# Mutations in a nanobody designed against a DUF4286 family protein

Target, a bacterial DUF4286 family protein: MVFYEVSVEVRADLATAFEQYMRDKHLPEIMATGCFVAIRFDQATETLYRTCYQAETLEDYDRYLSEHAADMRFDFMQHFPEGCTPSRLVFNELFTLKRVEKTDEKFF

Starting nanobody, numbered sequentially along the chain: QVQLVESGGGLVQVGGSLRLSCVVSGSDFSKSDIGWYRQAPGKRREMVADILSDGDTIYAGSVKGRFTISRDNAKKTSYLQMNNVKPEDTGVYYCRLDSGRPYWGQGTQVTVSS

Structure prediction before any mutation:
Amino acid sequence: MVFYEVSVEVRADLATAFEQYMRDKHLPEIMATGCFVAIRFDQATETLYRTCYQAETLEDYDRYLSEHAADMRFDFMQHFPEGCTPSRLVFNELFTLKRVEKTDEKFF
Amino acid sequence: QVQLVESGGGLVQVGGSLRLSCVVSGSDFSKSDIGWYRQAPGKRREMVADILSDGDTIYAGSVKGRFTISRDNAKKTSYLQMNNVKPEDTGVYYCRLDSGRPYWGQGTQVTVSS
């Protein structure tokens, strides 16, 4: 798995519009590219947001960069030409630990 | 009219280094994103690196740690420093400027020989 993390500091007067744009247009359009298997949108403070894009492979992430990323940044800049400060990190998954689930099968 | 001119391509040995330049005219370069793409014969064009107007950089996984993109806004120029080159880096390298719409250069050939 490859995790592409974009953090955005948003000017306070833009926060409501930013959330609506992300929910209604930007993230659905990015999901529709088929490059990511999951997208999670989180908030840390009233003005600090994080989107985590999960790609199954590095090739899927690189395909997003090659085919879609510039157009998506352009659309974002058309809606928010100022007041949003993004930063980006890319992580390769090393391993994951999950809680062991107990199956509560009562049959018969 | 926006023009992009790439230079610095040529032959380089495996493990060697090469620096590409893209000079831009006819645009507000400092407010635009600029990037490098490459295309090998029979393959689709792929993004190599972007440097955004705020200075943030984005790299394809295949070049991260080996290539460095930079820009000089006073000279309206982007540079791609290619280190530790591999045969897979062979192709035509294009710069792309995002200034209201995408603009492309004509490309410069990079050939990595063993």
């Amino acid at each position: 798995m490859v995790f592409y993390e974009v953090s955005v500091e948003v000017r306070a007067d833009l926060a409501t519009a930013f959330e609506q744009y992300m929910r209604d247009k930007h993230l659905p359009e990015i999901m529709a590219t088929g490059c990511f298997v999951a997208i999670r949108f989180d908030q840390a403070t009233e003005t600090l947001y994080r989107t985590c894009y999960q790609a199954e492979t590095l090739e899927d992430y690189d395909r997003y960069l090659s085919e879609h990323a510039a157009d998506m940044r352009f659309d974002f800049m058309q809606h928010f030409p100022e007041g949003c400060t993004p930063s980006r990190l890319v992580f390769n998954e090393l391993f994951t630990l999950k809680r062991v689930e107990k199956t509560d099968e009562k049959f018969f | 009219q926006v023009q992009l001119v790439e230079s610095g391509g040529g032959l380089v040995q495996v493990g060697g280094s090469l620096r590409l330049s893209c000079v831009v005219s006819g645009s507000d370069f400092s407010k635009s994103d600029i990037g490098w793409y490459r295309q090998a014969p029979g393959k689709r064009r792929e993004m190599v690196a972007d440097i955004l107007s705020d200075g943030d950089t984005i790299y394809a996984g295949s070049v991260k740690g080996r290539f460095t993109i930079s820009r000089d806004n006073a000279k309206k120029t982007s540079y791609l420093q290619m280190n530790n080159v591999k045969p897979e880096d062979t192709g035509v390298y294009y710069c792309r400027l995002d200034s209201g719409r995408p603009y492309w250069g004509q490309g410069t050939q990079v050939t990595v020989s063993s």

All structures and outcomes described here are computational predictions of the binding interface, not measurements.

## Trial 1

The binder is modified through Ile58Val/Asp98Asn, and its predicted affinity falls sharply. In the starting design, Ile58 of CDR2 rests against target Leu65, Arg73 and Arg88, while Asp98 of CDR3 only grazes target Ala70. The variant cannot be placed reliably on the target. Valine may be too short to fill the space beside the arginines, but the lost charge at position 98 could also contribute. The starting design remains the current lead.

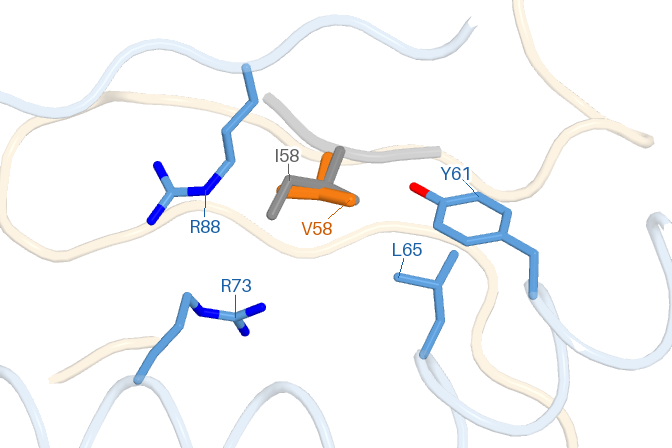
Ile58Val beside target Tyr61, Leu65, Arg73 and Arg88, with the old side chain gray, the new one orange and target residues blue. Throughout, dashed lines are the polar contacts of just the one model drawn; the description keeps to bonds found in a majority of the models.

## Trial 2

The Asp54His/Gly100Ala variant is predicted to be strongly detrimental. Asp54 in CDR2 makes only glancing contact with target Pro86, as does Gly100 in CDR3 with target Phe74. The variant has no dependable binding pose, and such light contacts do not explain so large a loss. Both mutations are dropped.

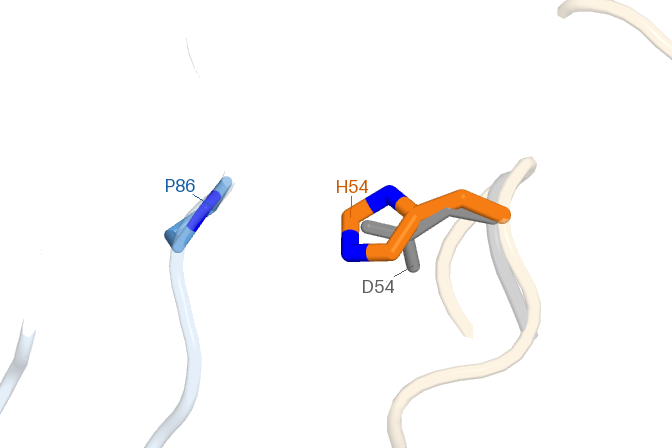
Asp54His near target Pro86, with the variant laid onto the earlier design's pose.

## Trial 3

With Asp33Pro/Arg96Asn, the binder is expected to bind much less readily. Asp33 in CDR1 forms a salt bridge with target Arg73, and Arg96 in CDR3 forms another with target Asp71. Neither replacement is charged, and the variant finds no convincing position on the target. Losing two charge pairs from one helix is a plausible cause, though their separate worth is unresolved. The current lead stands.

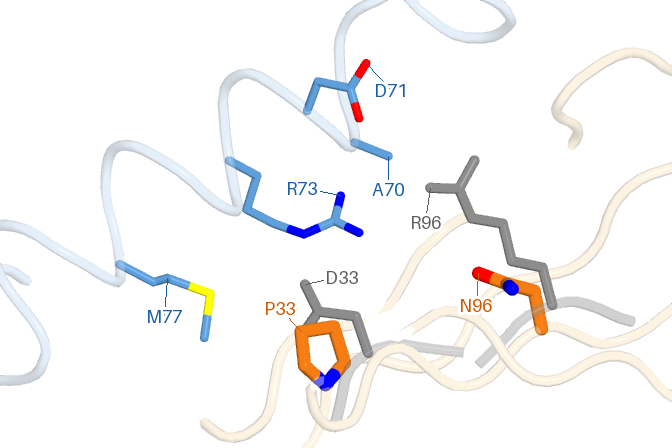
Asp33Pro/Arg96Asn with target Ala70, Asp71, Arg73 and Met77.

## Trial 4

Asp50Gly/Asp54Phe is likely a major setback. Asp50 in CDR2 also pairs with target Arg73, and glycine removes that carboxylate entirely. Phenylalanine meanwhile puts a large ring where Asp54 skims target Pro86. The variant's placement is uncertain, and either the missing salt bridge or the added bulk could be responsible. Neither mutation is kept.

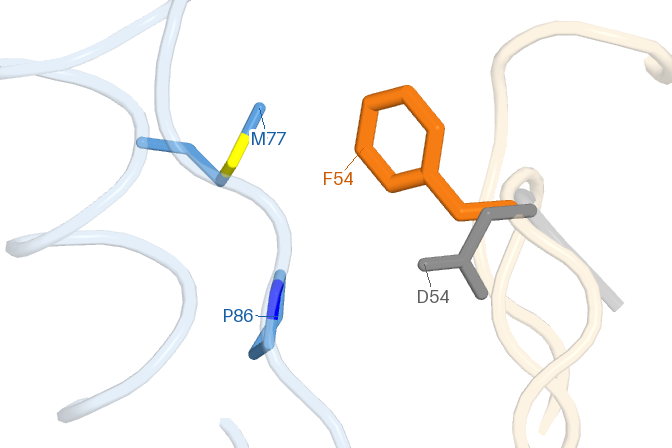
Asp54Phe near target Met77 and Pro86, with the variant laid onto the earlier design's pose.

## Trial 5

Through Asp56Leu/Gly100Val the binder gains two hydrophobic side chains, and its predicted affinity drops steeply. Asp56 in CDR2 forms a salt bridge with Arg88 on a target strand, whereas leucine can offer neither a charge nor a side-chain hydrogen bond. Valine adds a branched group where Gly100 brushes target Phe74. No reliable complex emerges, so the two effects cannot be separated, and the current lead is unchanged.

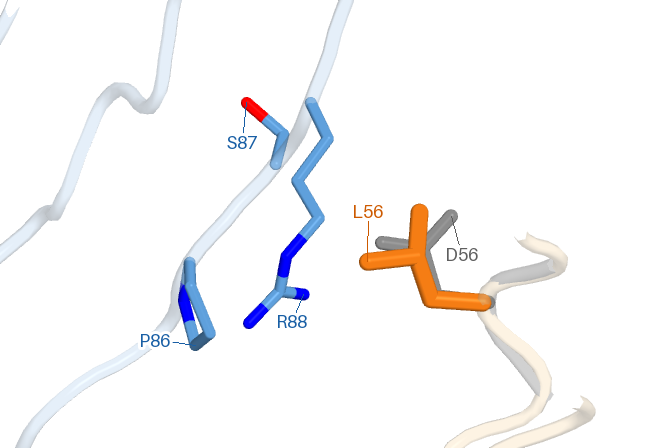
Asp56Leu near target Pro86, Ser87 and Arg88, with the variant laid onto the earlier design's pose.

## Trial 6

For Asp98Ser/Ser99Gly, the computed verdict is beneficial. Position 98 gives up its faint contact with target Ala70, while position 99, previously without a lasting contact, now lightly touches target Phe74. Framework Tyr37 also comes to rest against target Ser66. Removing a negative charge near target Asp71 may help, as may the backbone freedom of glycine, but neither mutation can be credited alone. Both pass into the new current lead.

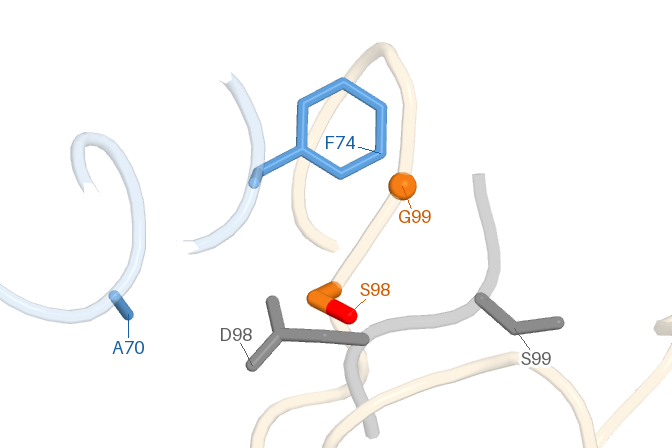
Asp98Ser/Ser99Gly with target Ala70 and Phe74.

## Trial 7

Carrying Asp56Gln/Tyr59Thr, the binder is predicted to bind about as before. Gln56 trades the salt bridge with target Arg88 for hydrogen bonds to that residue and to the backbone of target Pro86. Thr59 loses the marginal contact that tyrosine makes with target Leu65. In this pose, a neutral amide apparently can stand in for the carboxylate at position 56. The current lead keeps Asp56 and Tyr59.

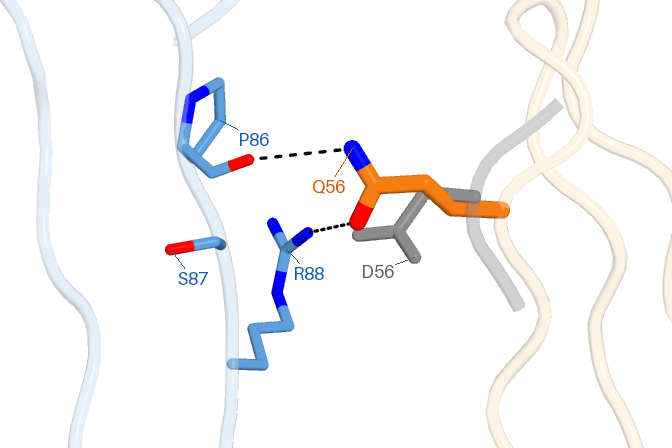
Gln56 replacing Asp56 beside target Pro86, Ser87 and Arg88.

## Trial 8

Gly100Pro is likely an improvement. Where glycine only grazes target Phe74, proline lies against it, a favorable pairing of a nonpolar ring with an aromatic one. Proline may also steady CDR3 by restricting its backbone. Alanine and valine at this position came with other mutations and a different loop sequence, so they are not direct comparisons. Pro100 joins the current lead.

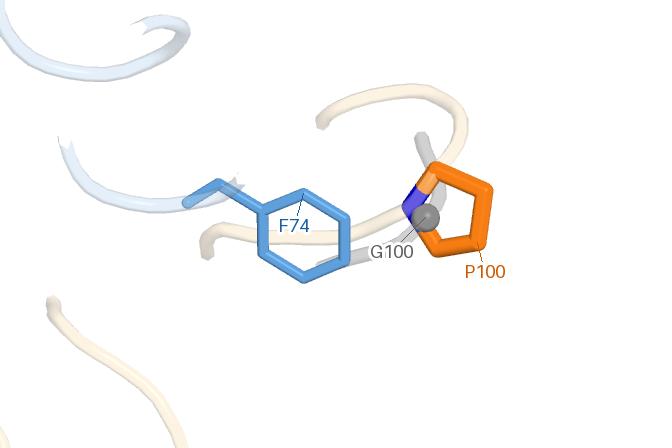
Gly100Pro beside target Phe74.

## Trial 9

The binder is altered through Gly99Val, and its modelled affinity falls markedly. Valine makes fuller contact with target Phe74 than glycine does, so the contacts alone do not account for the loss. One possibility is that the residue preceding Pro100 needs a backbone conformation that is difficult for anything but glycine. Gly99 is retained.

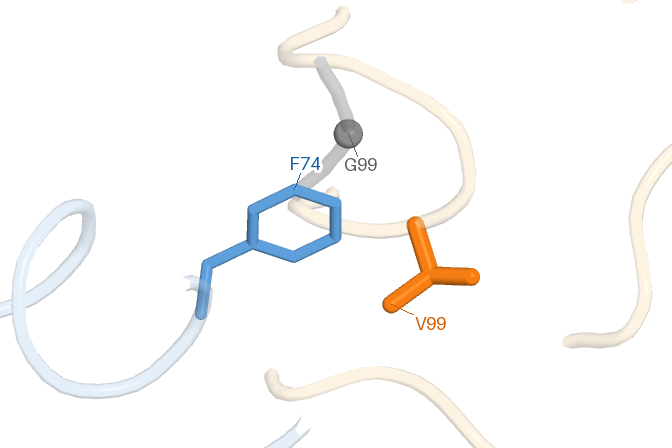
Gly99Val beside target Phe74.

## Trial 10

The Gly99Ser variant is computed to be highly detrimental. The binder shifts on the target, and position 99 leaves target Phe74 for a slight contact with target Ser66. Serine is the starting residue here, but between Ser98 and Pro100 even this small side chain appears poorly tolerated. That fits a need for glycine in the remodelled loop, and the current lead keeps it.

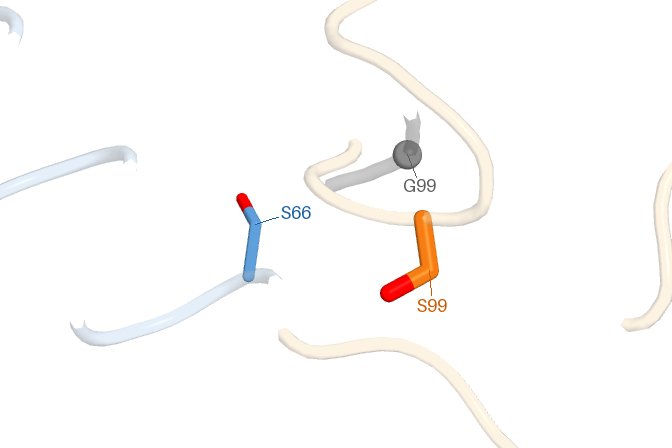
Gly99Ser and target Ser66, with the old binder laid onto the new pose.

## Trial 11

With Ser32Glu/Ile34Val in CDR1, the binder is expected to bind less readily. Neither position holds a persistent contact with the target before or after mutation, so the interface offers no direct explanation. Position 34 usually faces the core of a nanobody, and shortening it might alter the support for the loop, though this pair does not isolate that effect. The variant is set aside.

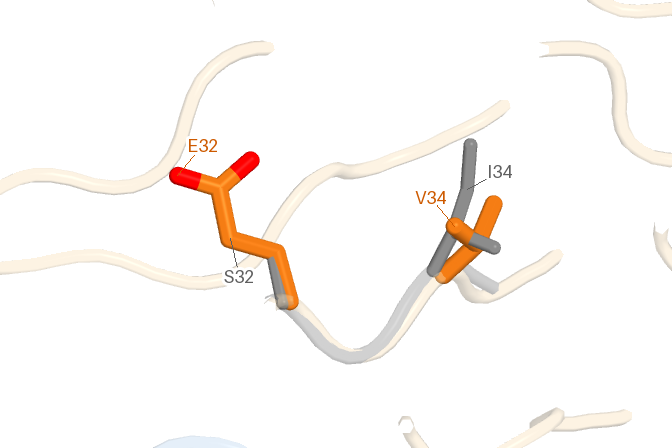
Ser32Glu/Ile34Val, with no target residue close enough to be drawn.

## Trial 12

Asp33Ser/Pro100Ala is likely a large setback. The binder adopts a different pose, in which Ser33 has lost the salt bridge to target Arg73 and only skims target Leu65. Ala100 no longer holds the contact that proline makes with target Phe74. Because two interactions disappear together, the result does not establish that either is indispensable. The current lead is unchanged.

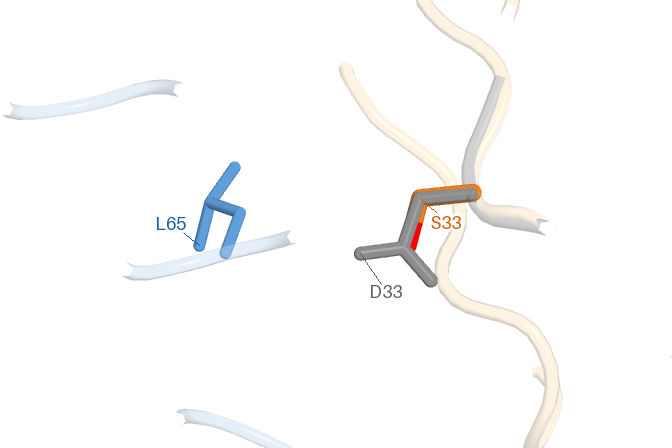
Asp33Ser and target Leu65, with the old binder laid onto the new pose.

## Trial 13

The binder is modified through Asp33Tyr/Arg96Asn, and its predicted affinity declines sharply. As in trial 3, the charges that pair with target Arg73 and Asp71 are both removed, and the binder cannot be positioned with confidence. The shared Arg96Asn suggests that the bridge to Asp71 matters, although proline and tyrosine could each be a poor fit at position 33. Neither mutation is carried forward.

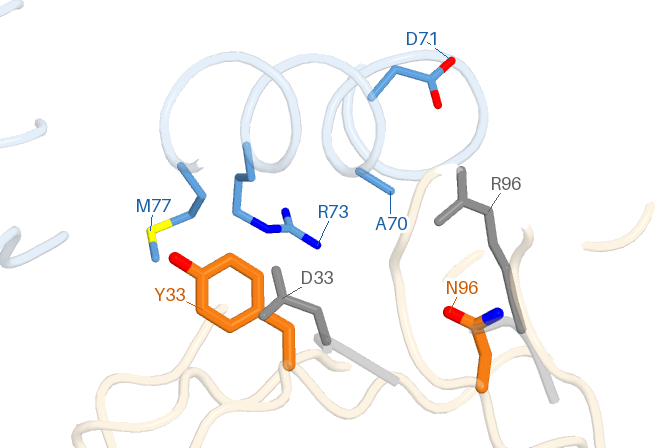
Asp33Tyr/Arg96Asn with target Ala70, Asp71, Arg73 and Met77.

## Trial 14

For Lys31Ser/Gly99Ser, the predicted verdict is strongly detrimental. Position 31 in CDR1 has no lasting target contact as either residue. Ser99 loses the light touch of glycine on target Phe74, and the binder takes up another pose. Gly99Ser alone causes a large predicted loss in trial 10, so it is probably sufficient here too. The current lead stands.

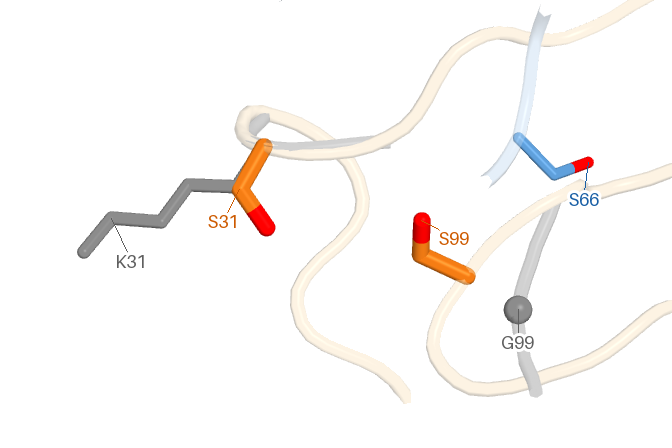
Lys31Ser/Gly99Ser and target Ser66, with the old binder laid onto the new pose.

## Trial 15

Bearing Gly99Asp, the binder is predicted to bind far less readily. Aspartate keeps no stable contact with the target, including the Phe74 that glycine brushes. Hydrophobic, small polar and acidic replacements have now all fared badly, which points to a backbone or space requirement more than to any particular side-chain chemistry. Gly99 stays.

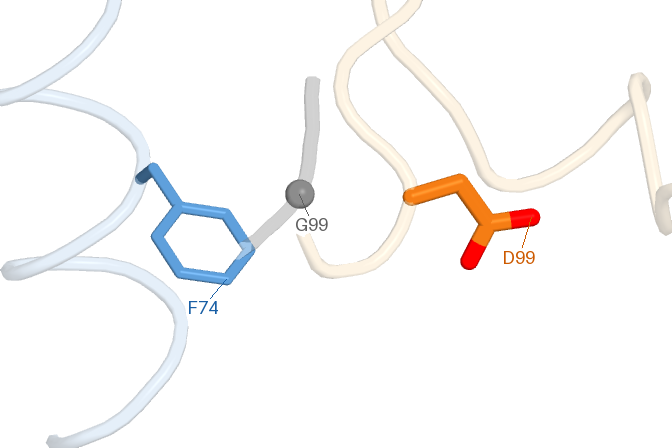
Gly99Asp near target Phe74.

## Trial 16

Ser32Glu/Asp33Gly is likely an improvement. The salt bridge from Asp33 to target Arg73 is lost, the pose shifts, and both Glu32 and Gly33 lightly touch target Phe74. Binder Asp56 now gains a salt bridge and a backbone hydrogen bond with Arg73, while still pairing with target Arg88.

Arg73 thus exchanges one acidic partner for another. Glycine may leave room for this rearrangement in a way that proline, serine and tyrosine do not, but all four were tried alongside other mutations. Glu32 also appears in the weaker variant of trial 11, so the credit belongs to the pair, which enters the current lead.

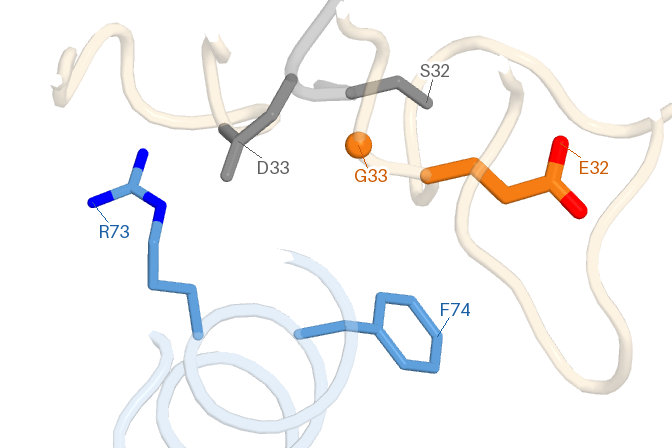
Ser32Glu/Asp33Gly with target Arg73 and Phe74.

## Trial 17

Through Asp54Leu/Asp56Glu the binder's CDR2 is altered, and its computed affinity falls steeply. In the current lead, Asp54 rests against target Met77, and Asp56 links target Arg73 and Arg88. The variant sits on a different surface, with Leu54 against target Gln20 and Glu56 against target Thr16, Ala17 and Gln20, including a backbone hydrogen bond with Gln20. Keeping a negative charge at position 56 is apparently not enough to hold the site, whether because glutamate is too long or because leucine disturbs the loop. Both mutations are dropped.

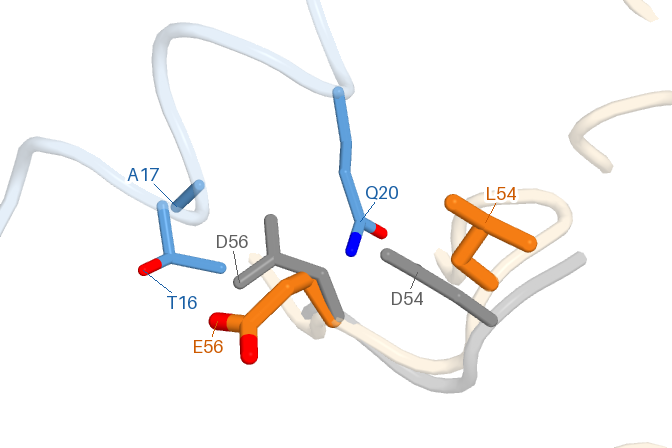
Asp54Leu/Asp56Glu with target Thr16, Ala17 and Gln20, with the old binder laid onto the new pose.

## Trial 18

The Asp54Asn/Asp56Thr variant is predicted to be severely detrimental. Asparagine keeps roughly the shape of Asp54 beside target Met77, but threonine cannot reproduce the salt bridges from Asp56 to target Arg73 and Arg88. No trustworthy pose results. Neutral Gln56 was tolerated in trial 7, but that was before Asp56 engaged both arginines, so its charge may now matter more. A contribution from position 54 cannot be excluded, and the current lead is retained.

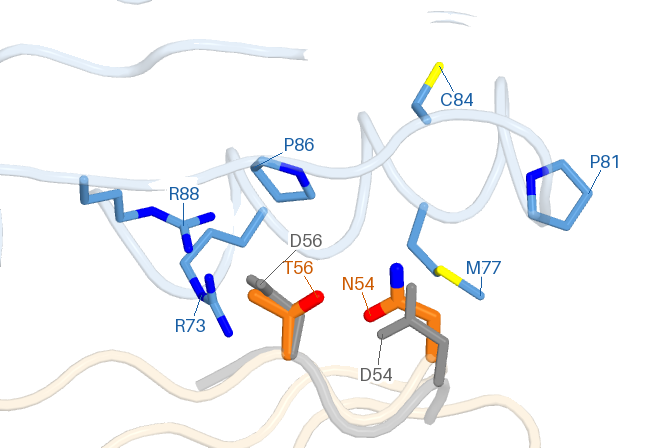
Asp54Asn/Asp56Thr near target Arg73, Met77, Pro86 and Arg88, with the variant laid onto the earlier design's pose.

## Final design and preferences of the target

The best design is the lead from trial 16, carrying Ser32Glu/Asp33Gly/Asp98Ser/Ser99Gly/Gly100Pro. It is predicted to bind far better than the starting nanobody, with a confidently modelled interface.

Final sequence: QVQLVESGGGLVQVGGSLRLSCVVSGSDFSKEGIGWYRQAPGKRREMVADILSDGDTIYAGSVKGRFTISRDNAKKTSYLQMNNVKPEDTGVYYCRLSGPRPYWGQGTQVTVSS

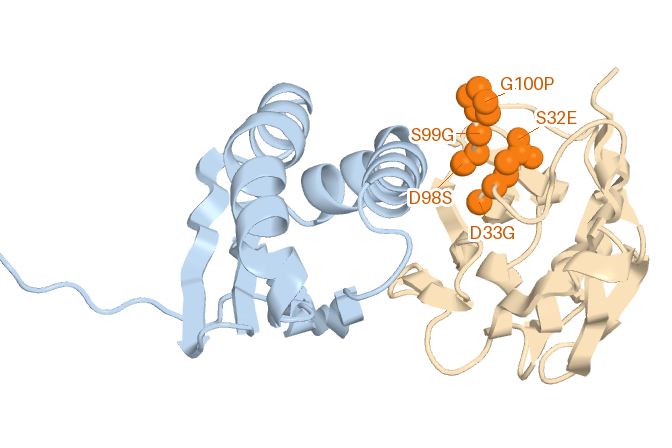
The final complex, with the target pale blue, the binder pale orange and side chains that differ from the start shown as orange spheres.

The predictions favor a binder that complements the charges on the target's helical face and adjoining strand. Target Arg73 is central, pairing with binder Asp50 and Asp56 while the hydrophobic Leu52 and Ile58 lie against it. Asp56 and Ile58 also engage target Arg88, and a basic residue, binder Arg96, meets target Asp71. Around these, Asp54 rests on target Met77, framework Met47 covers target Leu65 and Ser66 and makes a backbone hydrogen bond with the latter, and Tyr37 also contacts Ser66.

Near target Phe74, the predictions favor compact residues: Ser98, which lies against the ring in the final model, followed by Gly99 and Pro100. Proline's predicted benefit is shown by a single mutation, although its own contact with Phe74 is not among the main ones in the final pose. In CDR1, Glu32 and Gly33 are favored as a pair.

The clearest thing to avoid is a side chain at position 99 in this loop, even one that adds contact. The predictions also disfavor replacing Asp50, Asp54, Ile58 or Arg96, or putting leucine, glutamate or threonine at position 56, though that evidence comes entirely from paired mutations. A salt bridge can be given up, as at position 33, in a design where another residue takes over its partner.